# Designing a nanobody against a Veillonella DUF2154 protein

The target is a DUF2154 domain-containing protein from Veillonella, and this sequence may be just one domain of it: MKNGVPEYDLEINQGDDFYRTIQFSMGDKPFDITDCTFRFGGRYNLSNKKLDFTGQVEVLDSHTIRLHIPNEVTGKLQANTDYKMPKKAYYDVQMIKDGYERRILQGVVNIYAGNAYKVAIDTK

The site combines β-strands and neighboring loops, with charged, polar and hydrophobic side chains.

The binder is a nanobody that starts as: QVQLVESGGALVQPGGSLRLSCAASGFTSPILAMRWYRQAPGKEREWVAGMNAGNGYTSYEDSVKGRFTISRDDARNTVYLQMNSLKPEDTAVYYCNVVSNEPYWGQGTQVTVSS

Backbone model:
Amino acid sequence: MKNGVPEYDLEINQGDDFYRTIQFSMGDKPFDITDCTFRFGGRYNLSNKKLDFTGQVEVLDSHTIRLHIPNEVTGKLQANTDYKMPKKAYYDVQMIKDGYERRILQGVVNIYAGNAYKVAIDTK
Amino acid sequence: QVQLVESGGALVQPGGSLRLSCAASGFTSPILAMRWYRQAPGKEREWVAGMNAGNGYTSYEDSVKGRFTISRDDARNTVYLQMNSLKPEDTAVYYCNVVSNEPYWGQGTQVTVSS
């Protein structure tokens, strides 16, 4: 945890749909998120005022969300050509309820290149 | 570009009613939440009402429950705050807030409740 916010790093392949399921609890009980909505996005530089990309959040049930970044969004992400050197970005997920937003998850996004894969598909 | 334009603020007597409108345009990302805030002179901005854009859940600050109603029109481009049984304590600048890829704010509309 950093600043009281759980940290979890993400691995994203450029051009692929990205999914990650998250469950919420308070102590040993599930935390009810029925009336919440969520914002998911990232930036390449923490000093940026705006997000460089956004994802989607689906509420699956009263304590579970699924993060999703569609392949058309991941395909536009910056990536390095060296597969041993992923491009780093920084993301958070914010919970929105009533009059507040609270960061509930954050971390690094490691973005791996997929350009050759997309080029090989689009030949005719 | 995103624009939020509030309207409907006025001078009214105690017990009166007003409907505030917030016309939203220019959004290219999904709207997640729509909220109303207010700021009285010398006080911090406070949340008044909110609506979850996905499931329509609404919530209210305790002092306005039963008097204020947040809603949106069928076109989903305009957010309203119906304010009934207005009190002098409701005097404030009212701000529309819409959360999408980031939070956006209008410039505010003045509501004055005075006898």

All structures and binding effects here are computed estimates, with no experiment behind them. Numbering runs sequentially along each chain, not by an antibody scheme. Each variant makes one swap in the current lead, the best binder so far.

## L to W at position 32

The starting binder has no reliable pose, so its CDR1 residue L32 has no known partners. Does tryptophan here undermine its prospects?

Yes, predicted binding is worse. The variant also lacks a dependable pose, so contacts cannot explain the decline.

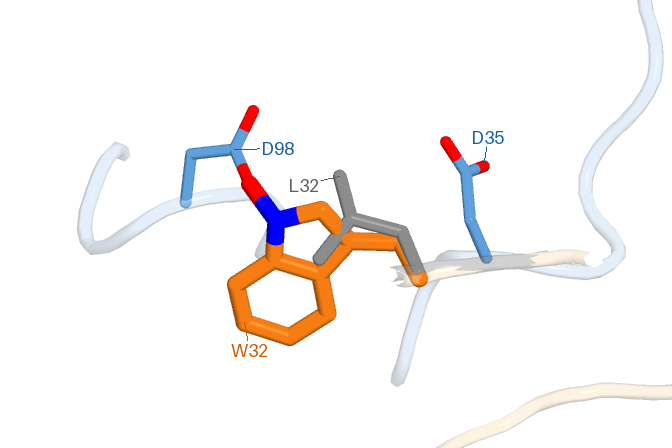
L to W at position 32 near target D35 and D98, with the old binder laid onto the new pose (old side chain gray, new orange, target residues blue). Only one of the repeated predictions is pictured each time, with dashes for its possible hydrogen bonds; the text goes by what most predictions agree on, which may be fewer bonds.

## P to Y at position 103

The binder's P103, in CDR3, likewise has no established contacts. What is tyrosine likely to do to binding?

It is predicted to enhance it greatly, and this variant becomes the current lead. A credible pose emerges, with Y103 resting against target R39 and E101 and hydrogen bonding to Q94. The ring and hydroxyl probably anchor the loop together.

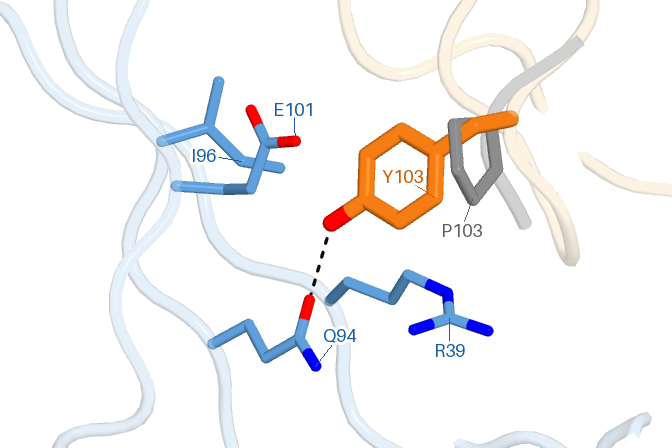
P to Y at position 103, with target R39, Q94, I96 and E101.

## Y to V at position 103

Binder Y103 now touches target R39, Q94 and E101. Should we expect valine to boost binding?

No, expect a decline. Valine only grazes R39 and E101, and the Q94 bond disappears, as do hydrogen bonds from binder N101 and E102. It seems too short to steady the loop.

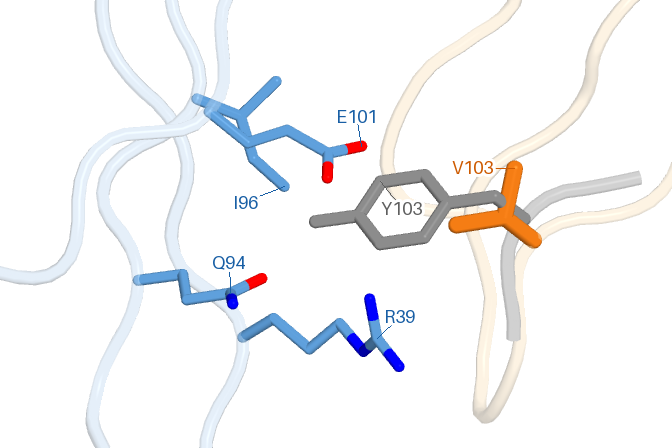
Y to V at position 103, with target R39, Q94, I96 and E101.

## S to P at position 100

Binder S100, in CDR3, just brushes target R39. Is the proline variant better, worse or tied?

It is predicted to be far worse, with no reliable pose. Proline restricts the backbone and lacks an amide hydrogen, so it may distort the loop.

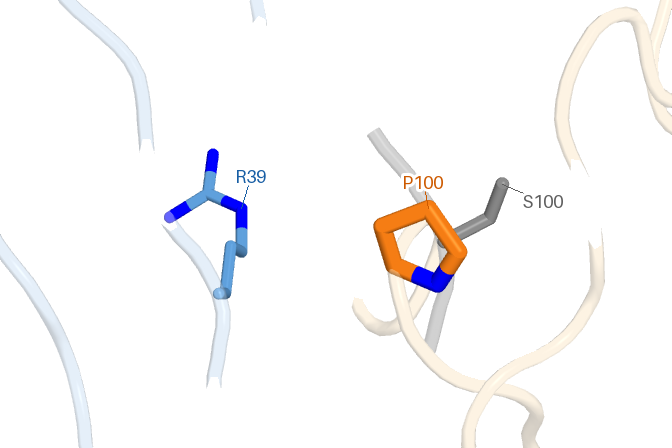
S to P at position 100 near target R39, with the variant laid onto the earlier design's pose.

## L to Q at position 32

In the current lead, L32 lies against target R39. Does glutamine undermine that fit?

Yes, predicted binding falls sharply and the pose becomes uncertain. A flexible polar side chain may be a poor cover for the hydrocarbon stem of arginine.

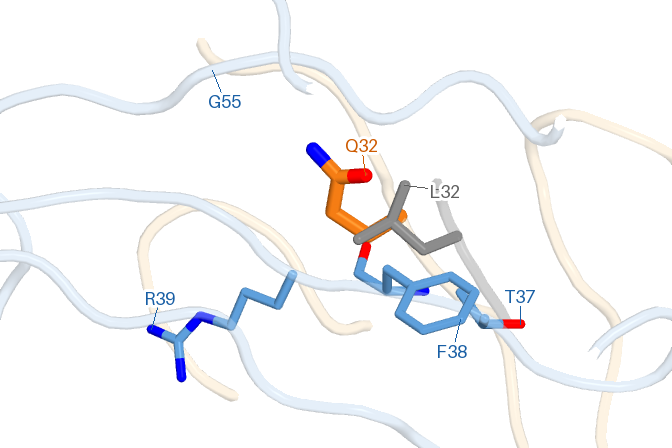
L to Q at position 32, with target T37, F38, R39 and G55.

## R to L at position 35

Binder R35, in CDR1, forms a salt bridge with target E101. What is leucine likely to do?

It is expected to diminish binding severely, and no dependable pose remains. Leucine cannot pair with a carboxylate, which suggests that this arginine's interaction helps hold the complex together.

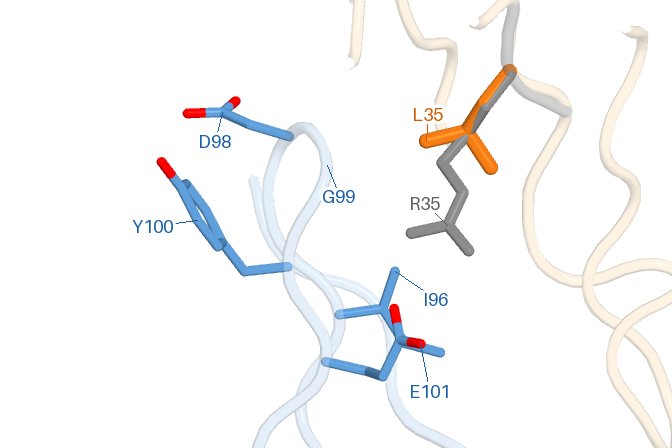
R to L at position 35 near target I96 and D98 to E101, with the variant laid onto the earlier design's pose.

## N to R at position 52

Binder N52, in CDR2, hydrogen bonds to the backbone of target D35 and contacts T37. Should we expect a boost from arginine?

No, expect little change, so N52 stays. Arginine bonds to the backbone of target T34 and D35 and leans on D35, but binder N55, N101 and E102 lose hydrogen bonds. Gains and losses may cancel.

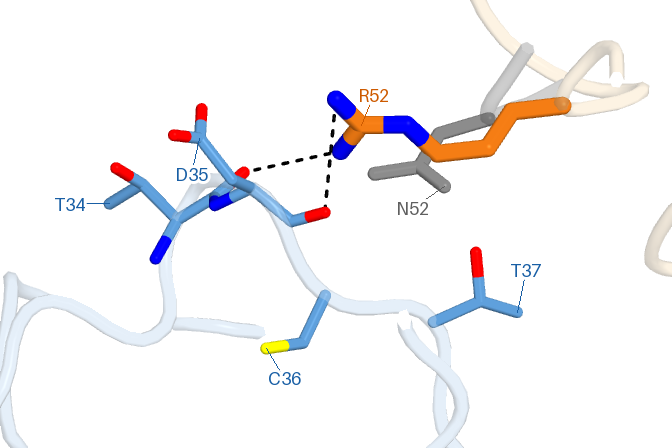
N to R at position 52, with target T34, D35, C36 and T37.

## R to K at position 35

Binder R35 still pairs with target E101. Does the lysine variant come out better, worse or level?

It comes out far worse in the prediction, without a trustworthy pose. Positive charge alone seems insufficient. Arginine's longer reach and flat, branched tip may supply a geometry that neither lysine nor leucine can.

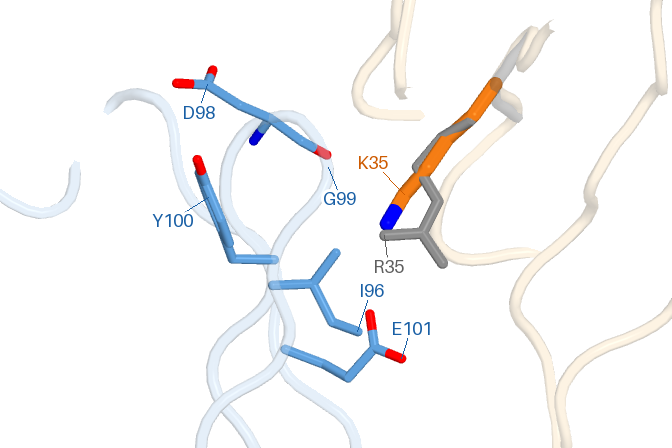
R to K at position 35 near target I96 and D98 to E101, with the variant laid onto the earlier design's pose.

## E to R at position 102

Binder E102, in CDR3, forms a salt bridge with target R39, contacts K50 and hydrogen bonds to the L51 backbone. Does arginine undermine this arrangement?

Yes, modeled binding drops steeply, and no convincing pose is found. A positive charge beside R39 and K50 probably turns attraction into repulsion.

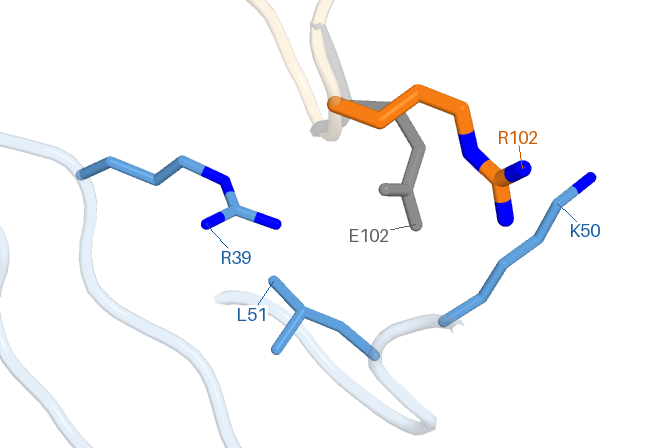
E to R at position 102 near target R39, K50 and L51, with the variant laid onto the earlier design's pose.

## L to Y at position 32

Binder L32 still rests on target R39. What is tyrosine likely to do to binding?

It is predicted to enhance it, and the variant becomes the current lead. Y32 keeps the R39 contact and adds a hydrogen bond to the target's G55 backbone. Binder N101 trades its bond to target R39 for one to L51, while binder N52 and N55 lose bonds to the target backbone. Tyrosine probably suits this spot because it covers R39 as leucine does while also reaching a polar partner.

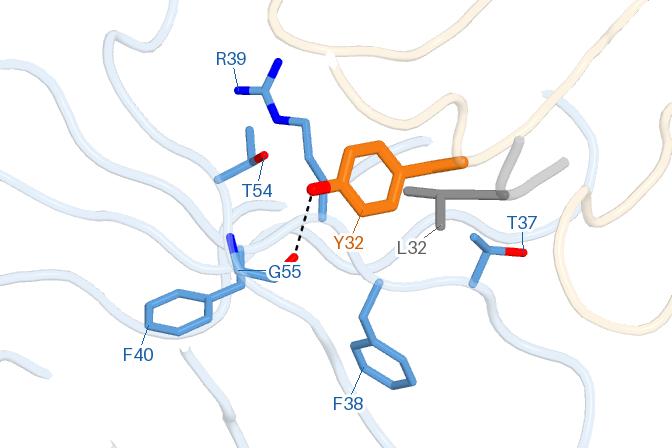
L to Y at position 32, with target T37, F38, R39, F40, T54 and G55.

## Y to N at position 103

In this lead, Y103 hydrogen bonds to target Q94 and lies against E101. Should we expect asparagine to boost binding?

No, a decline is predicted. Asparagine bonds to target E101 instead, and binder V99 loses its contact with target I96. New contacts from binder Y32, R35 and N52 apparently cannot make up for the missing ring and Q94 bond.

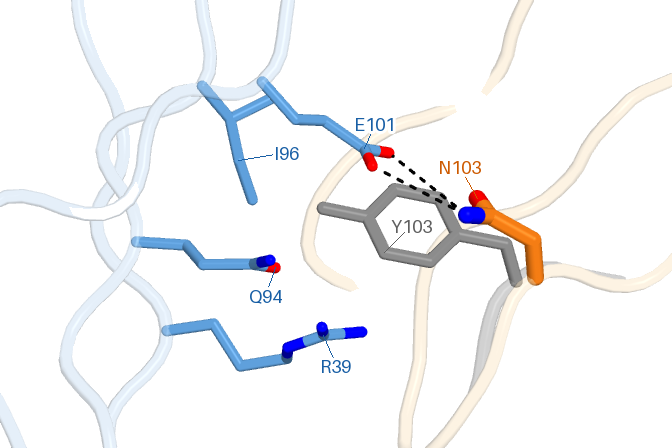
Y to N at position 103, with target R39, Q94, I96 and E101.

## Y to F at position 57

Binder Y57, in CDR2, both touches and hydrogen bonds to target D35. Is the phenylalanine variant better, worse or tied?

It roughly ties in predicted binding, so Y57 stays. The ring still meets D35 without the hydrogen bond, suggesting that this hydroxyl adds little.

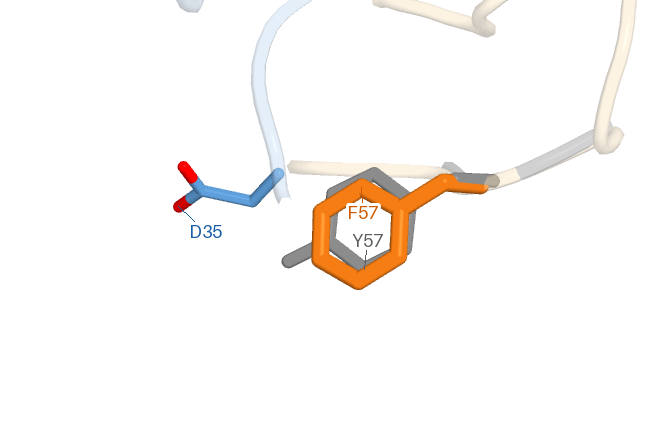
Y to F at position 57, with target D35.

## Y to W at position 103

Binder Y103 links target Q94 and E101. Does tryptophan undermine what it achieves?

Yes, the predicted loss is large. Tryptophan contacts and hydrogen bonds to target E101, but the Q94 bond and binder R35's salt bridge to E101 both vanish. Binder E102 gains a salt bridge with target K50, yet the bulkier ring appears to disrupt a more valuable pairing.

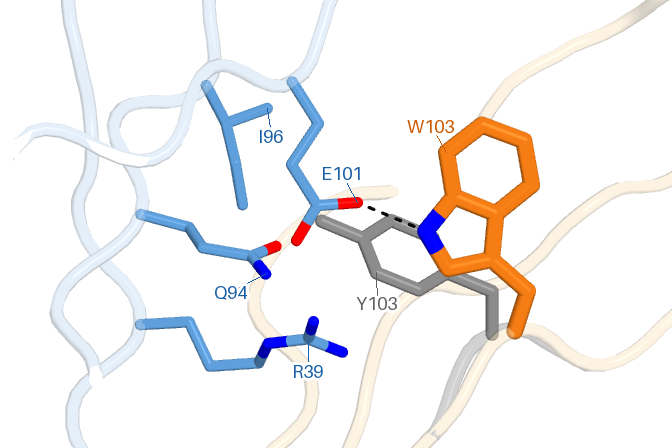
Y to W at position 103, with target R39, Q94, I96 and E101.

## Y to T at position 103

What is likely to happen when threonine replaces binder Y103 and its contacts with target Q94 and E101?

Binding is expected to diminish. Threonine hardly reaches E101 and makes no Q94 bond, though binder R35, N52 and N55 gain contacts. A hydroxyl apparently needs tyrosine's length to help here.

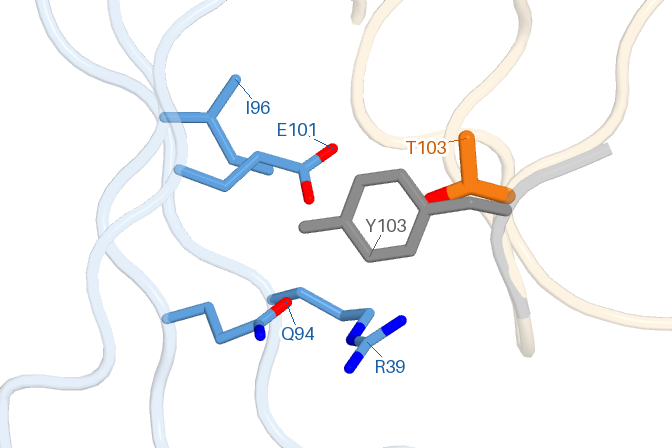
Y to T at position 103, with target R39, Q94, I96 and E101.

## N to K at position 101

Binder N101, in CDR3, nestles against target L51, and their backbones share a hydrogen bond. Should we expect a boost from lysine?

No, expect weaker binding. Lysine lies against target K50 and T54, and its backbone bonds to R39 instead. Losing L51 and adding positive charge to a basic patch may both hurt.

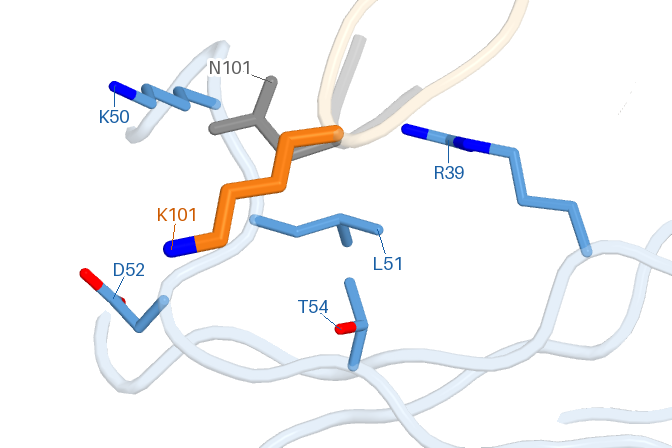
N to K at position 101, with target R39, K50, L51, D52 and T54.

## V to I at position 99

Binder V99, in CDR3, makes a hydrophobic contact with target I96. Is the isoleucine variant better, worse or level?

It is predicted to be about level, and V99 stays. Isoleucine touches the same residue, so its extra carbon seems tolerated without adding much.

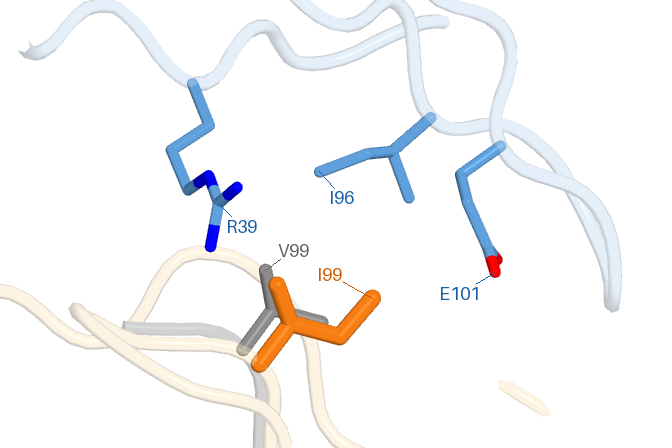
V to I at position 99, with target R39, I96 and E101.

## Y to K at position 103

Does lysine undermine what binder Y103 does at target Q94 and E101?

Yes, predicted binding is worse. Lysine lies along target E101 and forms a salt bridge with it, and binder R35 and N52 gain contacts. However, the Q94 bond and binder V99's contact with target I96 are lost. Charge pairing seems no substitute for tyrosine's fit.

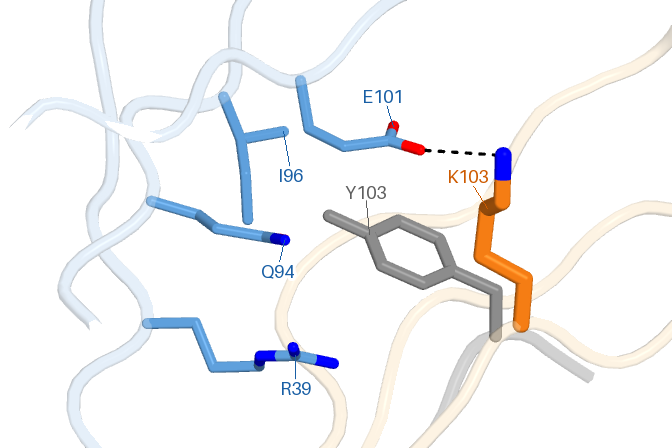
Y to K at position 103, with target R39, Q94, I96 and E101.

## P to I at position 30

Binder P30, in CDR1, only skims target T54. What is isoleucine likely to do to binding?

It is predicted to enhance it, making this variant the current lead. I30 spreads across target T54, G55 and Q56, probably filling space that proline leaves open.

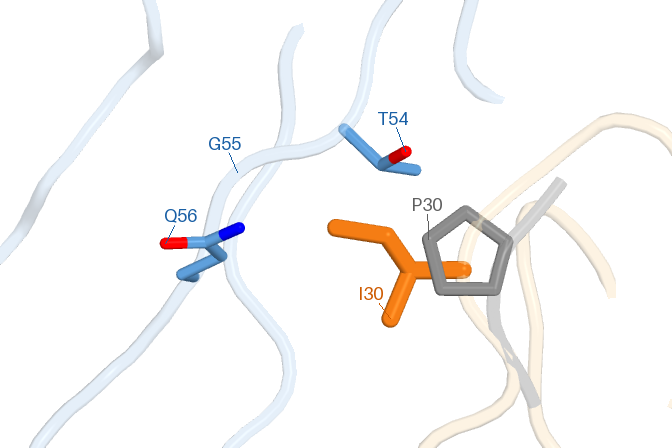
P to I at position 30, with target T54, G55 and Q56.

## What this target wants

The best design carries I30, Y32 and Y103. It has a confidently modeled interface and far better predicted binding than the start: QVQLVESGGALVQPGGSLRLSCAASGFTSIIYAMRWYRQAPGKEREWVAGMNAGNGYTSYEDSVKGRFTISRDDARNTVYLQMNSLKPEDTAVYYCNVVSNEYYWGQGTQVTVSS

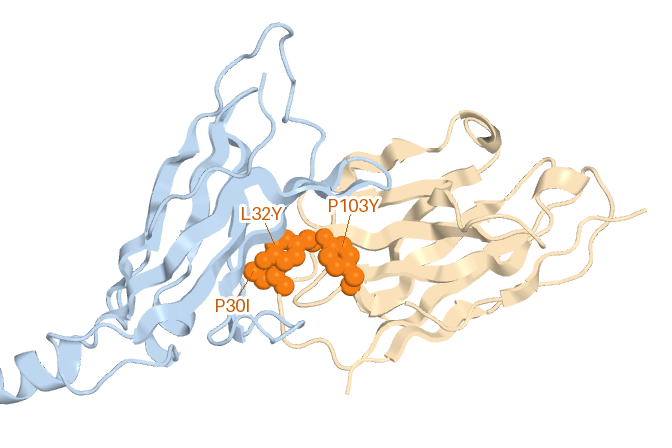
The final complex, with the target pale blue, the binder pale orange and side chains that differ from the start as orange spheres.

The predictions favor tyrosine at binder position 103, the only residue tried there that bonds to target Q94, and arginine at 35 to pair with target E101. In CDR1, they also favor tyrosine at 32, covering target R39 and bonding to the backbone of F40 and G55, and isoleucine at 30 against target T54 to Q56.

In CDR3, they favor keeping binder S100, N101 and E102 beside target R39, L51 and K50, with valine or isoleucine at 99 against target I96. CDR2 looks more forgiving, accepting arginine at 52 or phenylalanine at 57. The framework residues Y37 and W47 meet the target around D98 and G99, but their importance is untested.

The models argue against proline at binder position 100, positive charge at 101 or 102, glutamine at 32, and replacing R35 or Y103, even with chemically similar residues.